Side-chain substitutions in an antibody Fv designed against a MerR-type helix-turn-helix protein

The site posed a problem of mixed chemistry. Several glutamates lay among basic side chains, small nonpolar residues and a loop with accessible backbone, so a binder had to complement both charges while covering surface that offered neither. The target was an HTH merR-type domain-containing protein from Pseudomonadota, possibly a single domain of it.

Target sequence: MPKIVDGKEFYLAHEVAKVAGISKQTLLRWITEKRVKDAAKRDRNGWRLFTEPEVEAISRFAQDGA

Starting Fv: VH: QVQLQESGPGLVKPSETLSLTCTVSGGSLSSRLRFWGWIRQPPGKGLEWIGSIRPSGSTNYNPSLKSRVTISVDTSKNQFSLKMNSMTAADTAVYYCARGDLGRDTDTRRLYMMGSNYWGQGTLVTVSS VL: QSALTQPPSVSGAPGQRVAISCTGSSADVRALSEIHWYQQLPRTAPKLLIYGNSYRASGVPDRFSGSQSGTSASLVITGLQPEDEADYFCQSFDIKTNRAVFGTGTKVTVL

Predicted structure:
């Protein structure tokens, strides 16, 4: 479920993984290997905050090419 | 911020068709990440899922209601709708529209509905002569 | 046809702990996805409280927690407050039949 930060919806990595139908480990590996674009924003603890367009792109990649 | 609002008649005569509309603001009905659902609650009773629609137009209905229910989307108005035929007194309830995220099962790759984080305020529909 | 059974009511004094069970009642219970929990205050729409078994929705106090084991899930409220008096529903999704399933509901009374 997205959370609201400054009036915008953001997804955590575990949520993105569920949307895409992959493990969190696979998502992080794809980011490290630059197969998908990393989240542009992080919170103060360094956790990724994914936007809806970023989640859509990752989900589409998982559906088409994974 | 996403907001949902139900609209439609509060009174329906027995055997008539219920038509409700949910207007969505602050988000798009065409987002591939979402499902859009209808849930009802008879006064003093629990929640009953009626059905849901996905961006593809694919619908899922509660089997006990499926023969009477149609859910549709109008992307030009950013609205989705519920049509329920052959209303009876047992259908008197508060009707809610809701939005949630789609998940994808890792093994089967089937889409599934996660929880609903946005709800309309609900609208009471009374079925009475 | 899957169902999620909850106790009809539970009660506790302010500051106490209450637990609400949510138990699958069909042979297909293992096909259910993660459990979500909703709080419904009187005459209001349900509000998402816990999602994905144990994640708190935004703004939900730490005294609410969720867990799942086997065919059963649990919502626990510690430090019970008068404003926690509400109806609580669990919800899951049957992936095989593409159906959302709500629990039977539990009324929490604060004594």

All structures and outcomes below were computed, and none was measured in the laboratory. Numbering is sequential along each chain. Antibody residues are marked heavy or light, and unmarked residues belong to the target. Each step was compared with the parent, the best design up to that point.

Step 1. With heavy R34→P, the predicted hold of the Fv on the target loosened. This CDR-H1 arginine had formed salt bridges with E9 and E52 and a hydrogen bond with Y11, whereas proline made no lasting contact. The loss of a cation linking two carboxylates probably explained the result, although proline may also have constrained the loop. The starting design remained the parent.

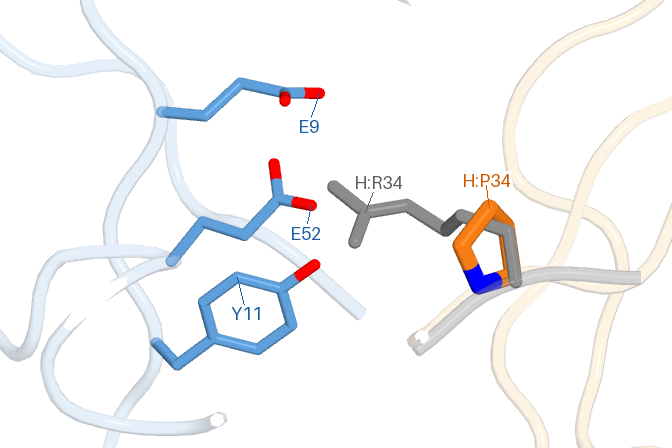
Heavy R34→P near E9, Y11 and E52, with the old side chain gray, the new one orange and target residues blue. The close-ups each come from a single predicted structure, whose polar contacts are dashed; only those that persist from model to model count as bonds in the text.

Step 2. Heavy D101→L, in CDR-H3, improved predicted binding. Aspartate had rested against M1 and Y11 and hydrogen-bonded to Y11. Leucine gave up that bond, kept both packing contacts and reached V19, while light Y51 gained hydrogen bonds to H14 and the M1 backbone. Methionine, tyrosine and valine form a largely nonpolar patch, which leucine could presumably cover without the cost of desolvating a carboxylate. This variant became the parent.

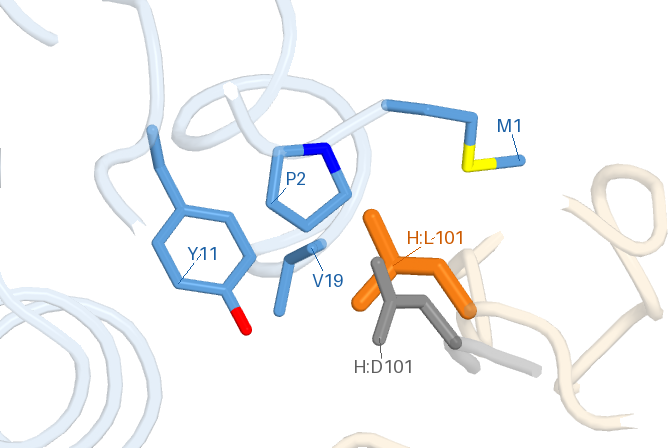
Heavy D101→L with M1, P2, Y11 and V19.

Step 3. The light Y51→N variant was predicted to engage the target about as strongly as the parent. The framework tyrosine had packed against M1 and E15 and hydrogen-bonded to H14, E15 and the M1 backbone. Asparagine only grazed M1, and heavy L101 also lost its contact with that residue. The contacts did not explain why so much could be given up without evident cost. The substitution was not kept.

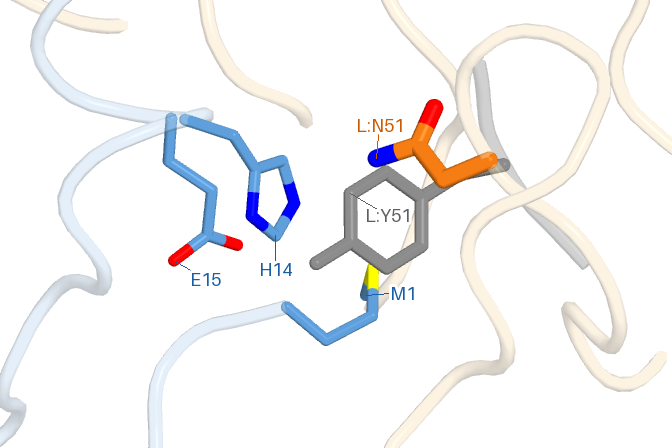
Light Y51→N with M1, H14 and E15.

Step 4. With heavy M114→D + light Y55→T, the modelled hold loosened sharply. In CDR-H3, packing against K18 was exchanged for a salt bridge to it, and in CDR-L2 the contact with H14 disappeared. Heavy L101 left Y11 and V19 for P2, light Y51 lost its bond to H14, and heavy R104 gained packing on A20. The new ion pair apparently did not offset the lost packing, but neither substitution could be blamed alone. The parent was retained.

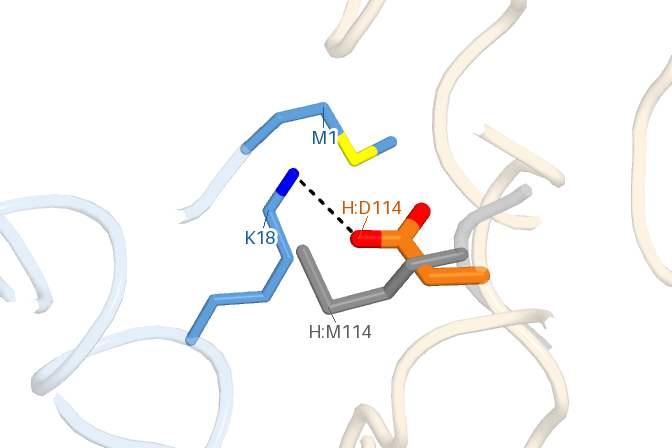
Heavy M114→D with M1 and K18.

Step 5. Heavy R104→N, in CDR-H3, impaired predicted binding. The main-chain hydrogen bond with K18 survived, as it does not require a particular side chain. Packing against G21 and Q63 and the hydrogen bond to Q63 were lost, and heavy R109 no longer packed on G21. Asparagine was probably too short to span the distance that arginine had covered, and it was not adopted.

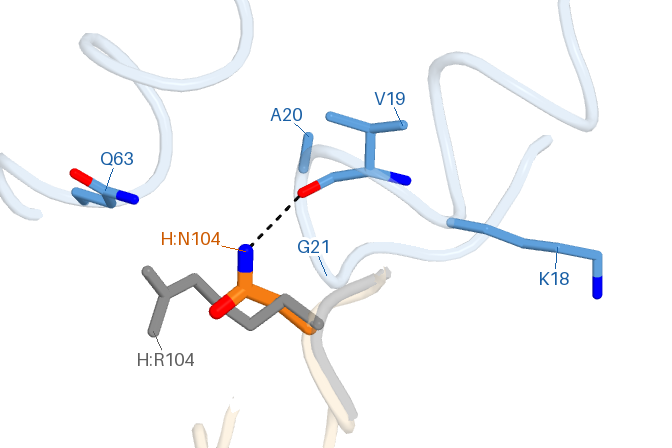
Heavy R104→N with K18, V19, A20, G21 and Q63.

Step 6. The heavy G115→E + heavy N117→E variant engaged the target more strongly than the parent in the prediction. Both positions lay in CDR-H3. Glycine had scarcely reached M1, but heavy E115 hydrogen-bonded to its backbone, despite lying near the like charge of E15. Heavy E117 extended the asparagine's packing on M1 to P2, which heavy Y118 now also contacted. Heavy L101 lost M1, and light Y51 lost its bonds to H14 and the M1 backbone. A better grip on the target's N-terminus plausibly outweighed these losses. Both substitutions were carried forward, with their separate shares unresolved.

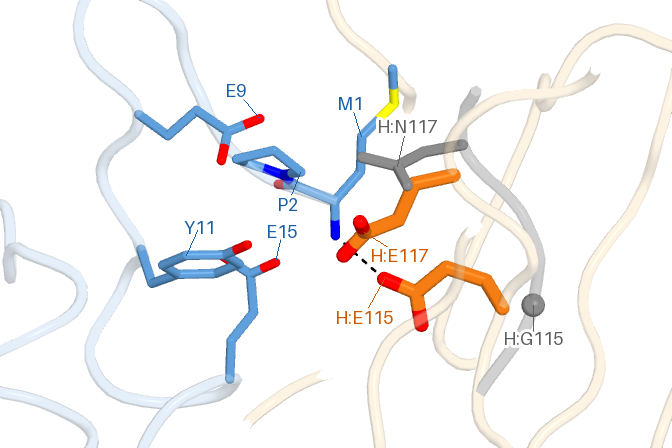
Heavy G115→E + heavy N117→E with M1, P2, E9, Y11 and E15.

Step 7. With heavy R109→L + light Y55→D, the computed hold weakened. The CDR-H3 arginine had packed on G21 and hydrogen-bonded to the backbone of A20 and G21. Leucine, which has no side-chain donor, made no stable contact, and the bonds from heavy R104 to Q63 and heavy T106 to G21 also vanished. Light D55 replaced packing on H14 with a hydrogen bond, and light Y51 gained one to E15. Disruption around G21 was a likely cause, though the pairing left this uncertain. Neither substitution was kept.

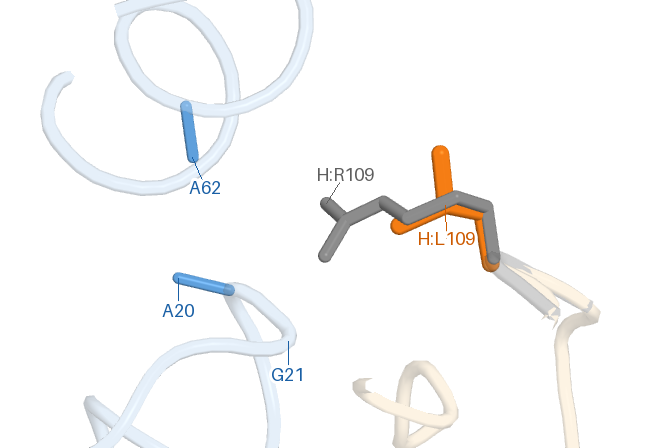
Heavy R109→L with A20, G21 and A62.

Step 8. Light E34→D, in CDR-L1, left predicted binding essentially unmoved. The shorter acid kept the salt bridge with K18 but no longer packed against it, suggesting that charge mattered more here than the extra methylene. Glutamate stayed in the parent.

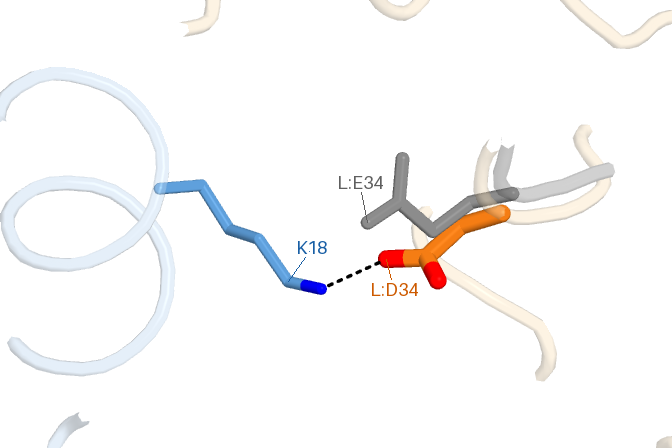
Light E34→D with K18.

Step 9. The heavy R32→T variant was expected to bind about as strongly as the parent. This CDR-H1 arginine had only brushed E56, whereas threonine hydrogen-bonded to it, and heavy Y118 gained packing on M1. A bond in a peripheral position may offer little over hydrogen bonding to water. The parent was unchanged.

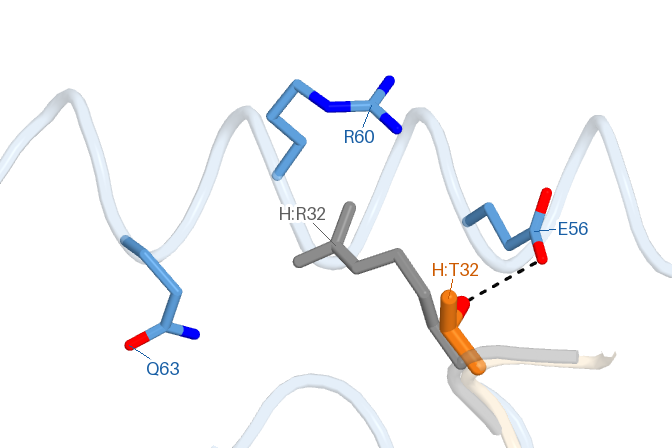
Heavy R32→T with E56, R60 and Q63.

Step 10. With heavy M114→E + light Y51→M, the predicted hold loosened greatly. Heavy E114 still packed against K18, but it was heavy E115 that gained a salt bridge to the lysine, and light E34 lost its packing there. Light M51 kept M1 while giving up H14 and E15, and heavy Y118 gained contact with M1. Because light position 51 had tolerated asparagine, and step 4 had also placed an acid at heavy position 114, crowding of carboxylates around K18 was a reasonable but unproven explanation. The pair was discarded.

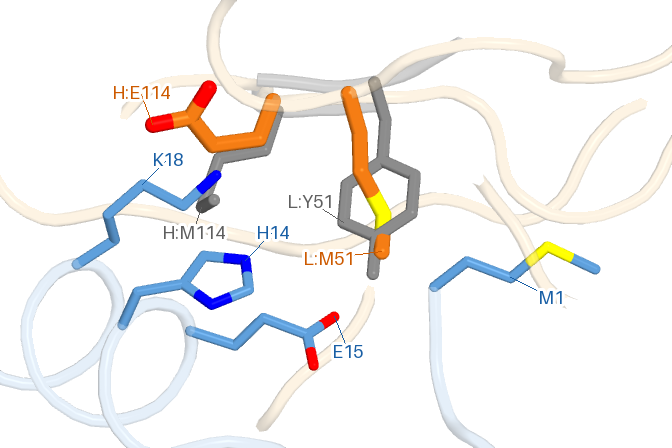
Heavy M114→E + light Y51→M with M1, H14, E15 and K18.

Step 11. Heavy S31→R, in CDR-H1, made no clear difference to predicted binding. A hydrogen bond to E52 gave way to salt bridges with E9 and E52 and packing on E52. Heavy L33 gained V19, and heavy Y118 shifted from P2 to M1. Both glutamates were already paired with heavy R34, so another cation may have been redundant. Serine was retained.

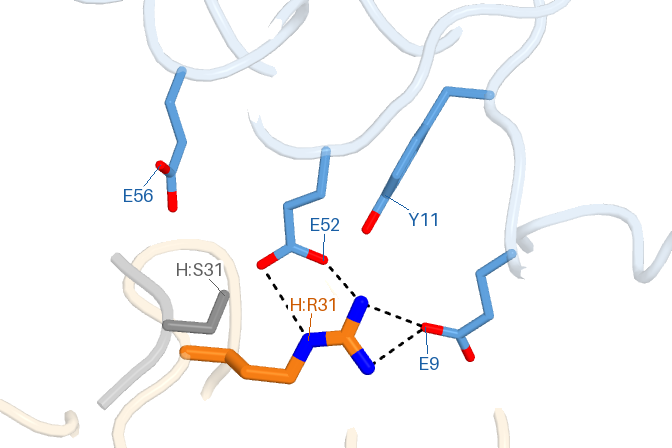
Heavy S31→R with E9, Y11, E52 and E56.

Step 12. The heavy E117→D variant matched the parent, approximately, in modelled binding. Aspartate kept M1, lost P2 and sat near the like charge of E9. Heavy Y118 also lost P2, while heavy L33 gained packing on Y11. Contact with P2 therefore seemed dispensable in this setting. The substitution was not carried forward.

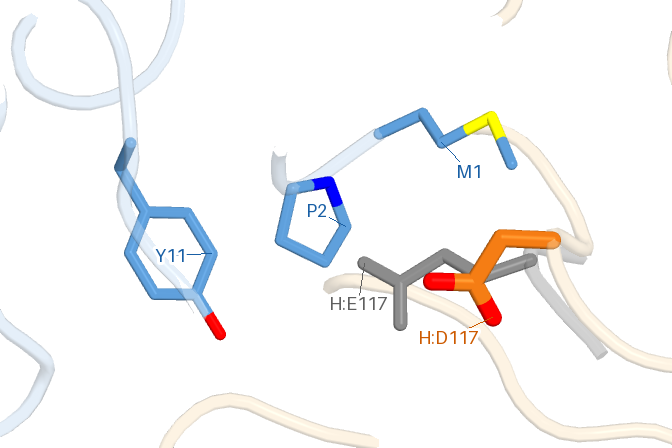
Heavy E117→D with M1, P2 and Y11.

Step 13. With heavy R104→S + heavy Y118→L, the computed hold slackened. Like asparagine in step 5, serine preserved only the main-chain bond with K18, and heavy R109 again lost its packing on G21. At the end of CDR-H3, leucine lost the tyrosine's contact with P2, while light A57 gained one with M1. The repeated pattern supported a need for reach at heavy position 104, but left the effect of heavy L118 unknown. The parent stood.

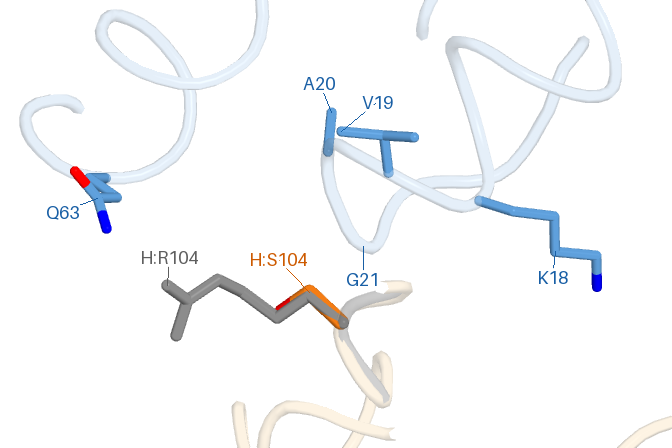
Heavy R104→S with K18, V19, A20, G21 and Q63.

Step 14. Light A100→I, in CDR-L3, improved predicted binding. Neither alanine nor isoleucine made a persistent contact with the target, although heavy R34 gained packing on Y11 and heavy Y118 on M1. The larger side chain may have supported the binding loops from within the Fv, but the contacts did not establish a mechanism. This variant became the parent.

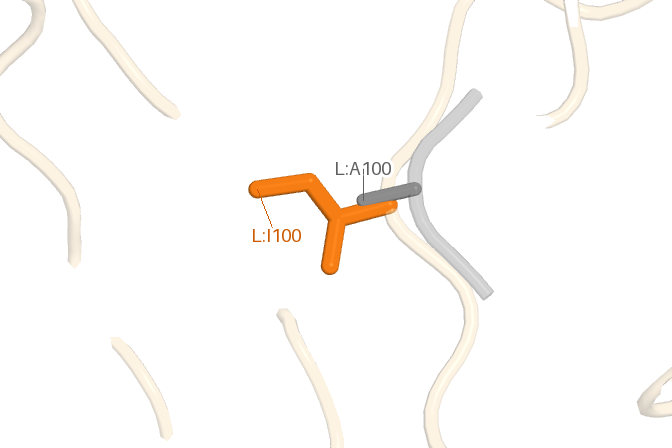
Light A100→I, with no target residue close enough to be drawn.

Step 15. The heavy T106→I + heavy E115→A variant was predicted to engage the target less strongly than the parent. In CDR-H3, isoleucine traded a hydrogen bond to the G21 backbone for packing on G21, I22 and S23, and alanine gave up the bond to the M1 backbone. Heavy R34 and heavy E117 lost contacts with Y11, heavy Y118 lost M1, and light Y51 gained a bond to E15. The added nonpolar contact apparently did not repay these losses, which could not be apportioned between the substitutions. Neither was kept.

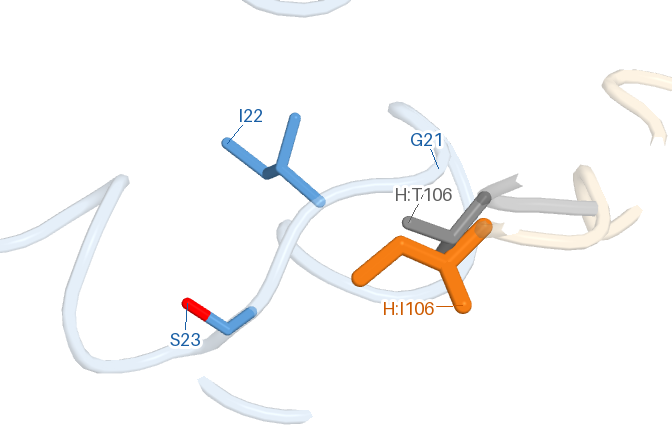
Heavy T106→I with G21, I22 and S23.

The best design was that of step 14, carrying heavy D101→L + heavy G115→E + heavy N117→E + light A100→I. It was predicted to bind far better than the starting Fv, and its interface was modelled with confidence.

Final Fv: VH: QVQLQESGPGLVKPSETLSLTCTVSGGSLSSRLRFWGWIRQPPGKGLEWIGSIRPSGSTNYNPSLKSRVTISVDTSKNQFSLKMNSMTAADTAVYYCARGLLGRDTDTRRLYMMESEYWGQGTLVTVSS VL: QSALTQPPSVSGAPGQRVAISCTGSSADVRALSEIHWYQQLPRTAPKLLIYGNSYRASGVPDRFSGSQSGTSASLVITGLQPEDEADYFCQSFDIKTNRIVFGTGTKVTVL

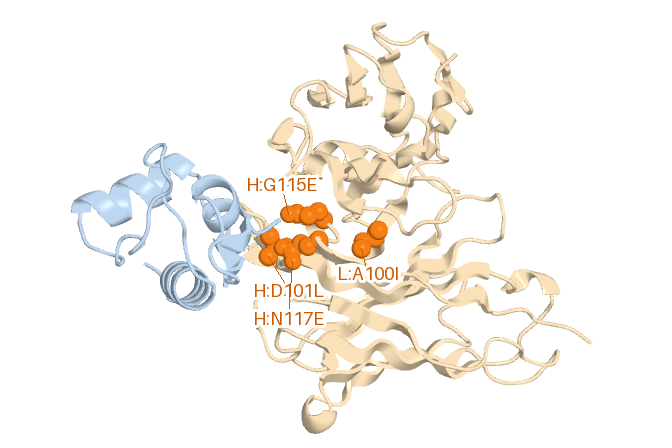
The final complex, with the target pale blue, the Fv pale orange and side chains that differ from the start as orange spheres.

The predictions favored a binder that met each part of the site with its own chemistry: arginine at heavy 34 for E9 and E52, a nonpolar side chain at heavy 101 for Y11 and V19, and a long hydrogen-bond donor at heavy 104 for G21 and Q63. They also favored glutamates at heavy 115 and 117, taken together, beside the N-terminus, and isoleucine over alanine at light 100, away from the target. On evidence from paired substitutions only, they supported donors at heavy 106 and 109 for the backbone around G21, and methionine at heavy 114 against K18, whose charge was met by an acid at light 34. Heavy 31 and 32 and light 51 each tolerated a replacement without predicted gain. The changes to avoid were proline at heavy 34, short side chains at heavy 104 and, more tentatively, an acid at heavy 114 or nonpolar replacements for the residues that hydrogen-bonded to the target's backbone through their side chains.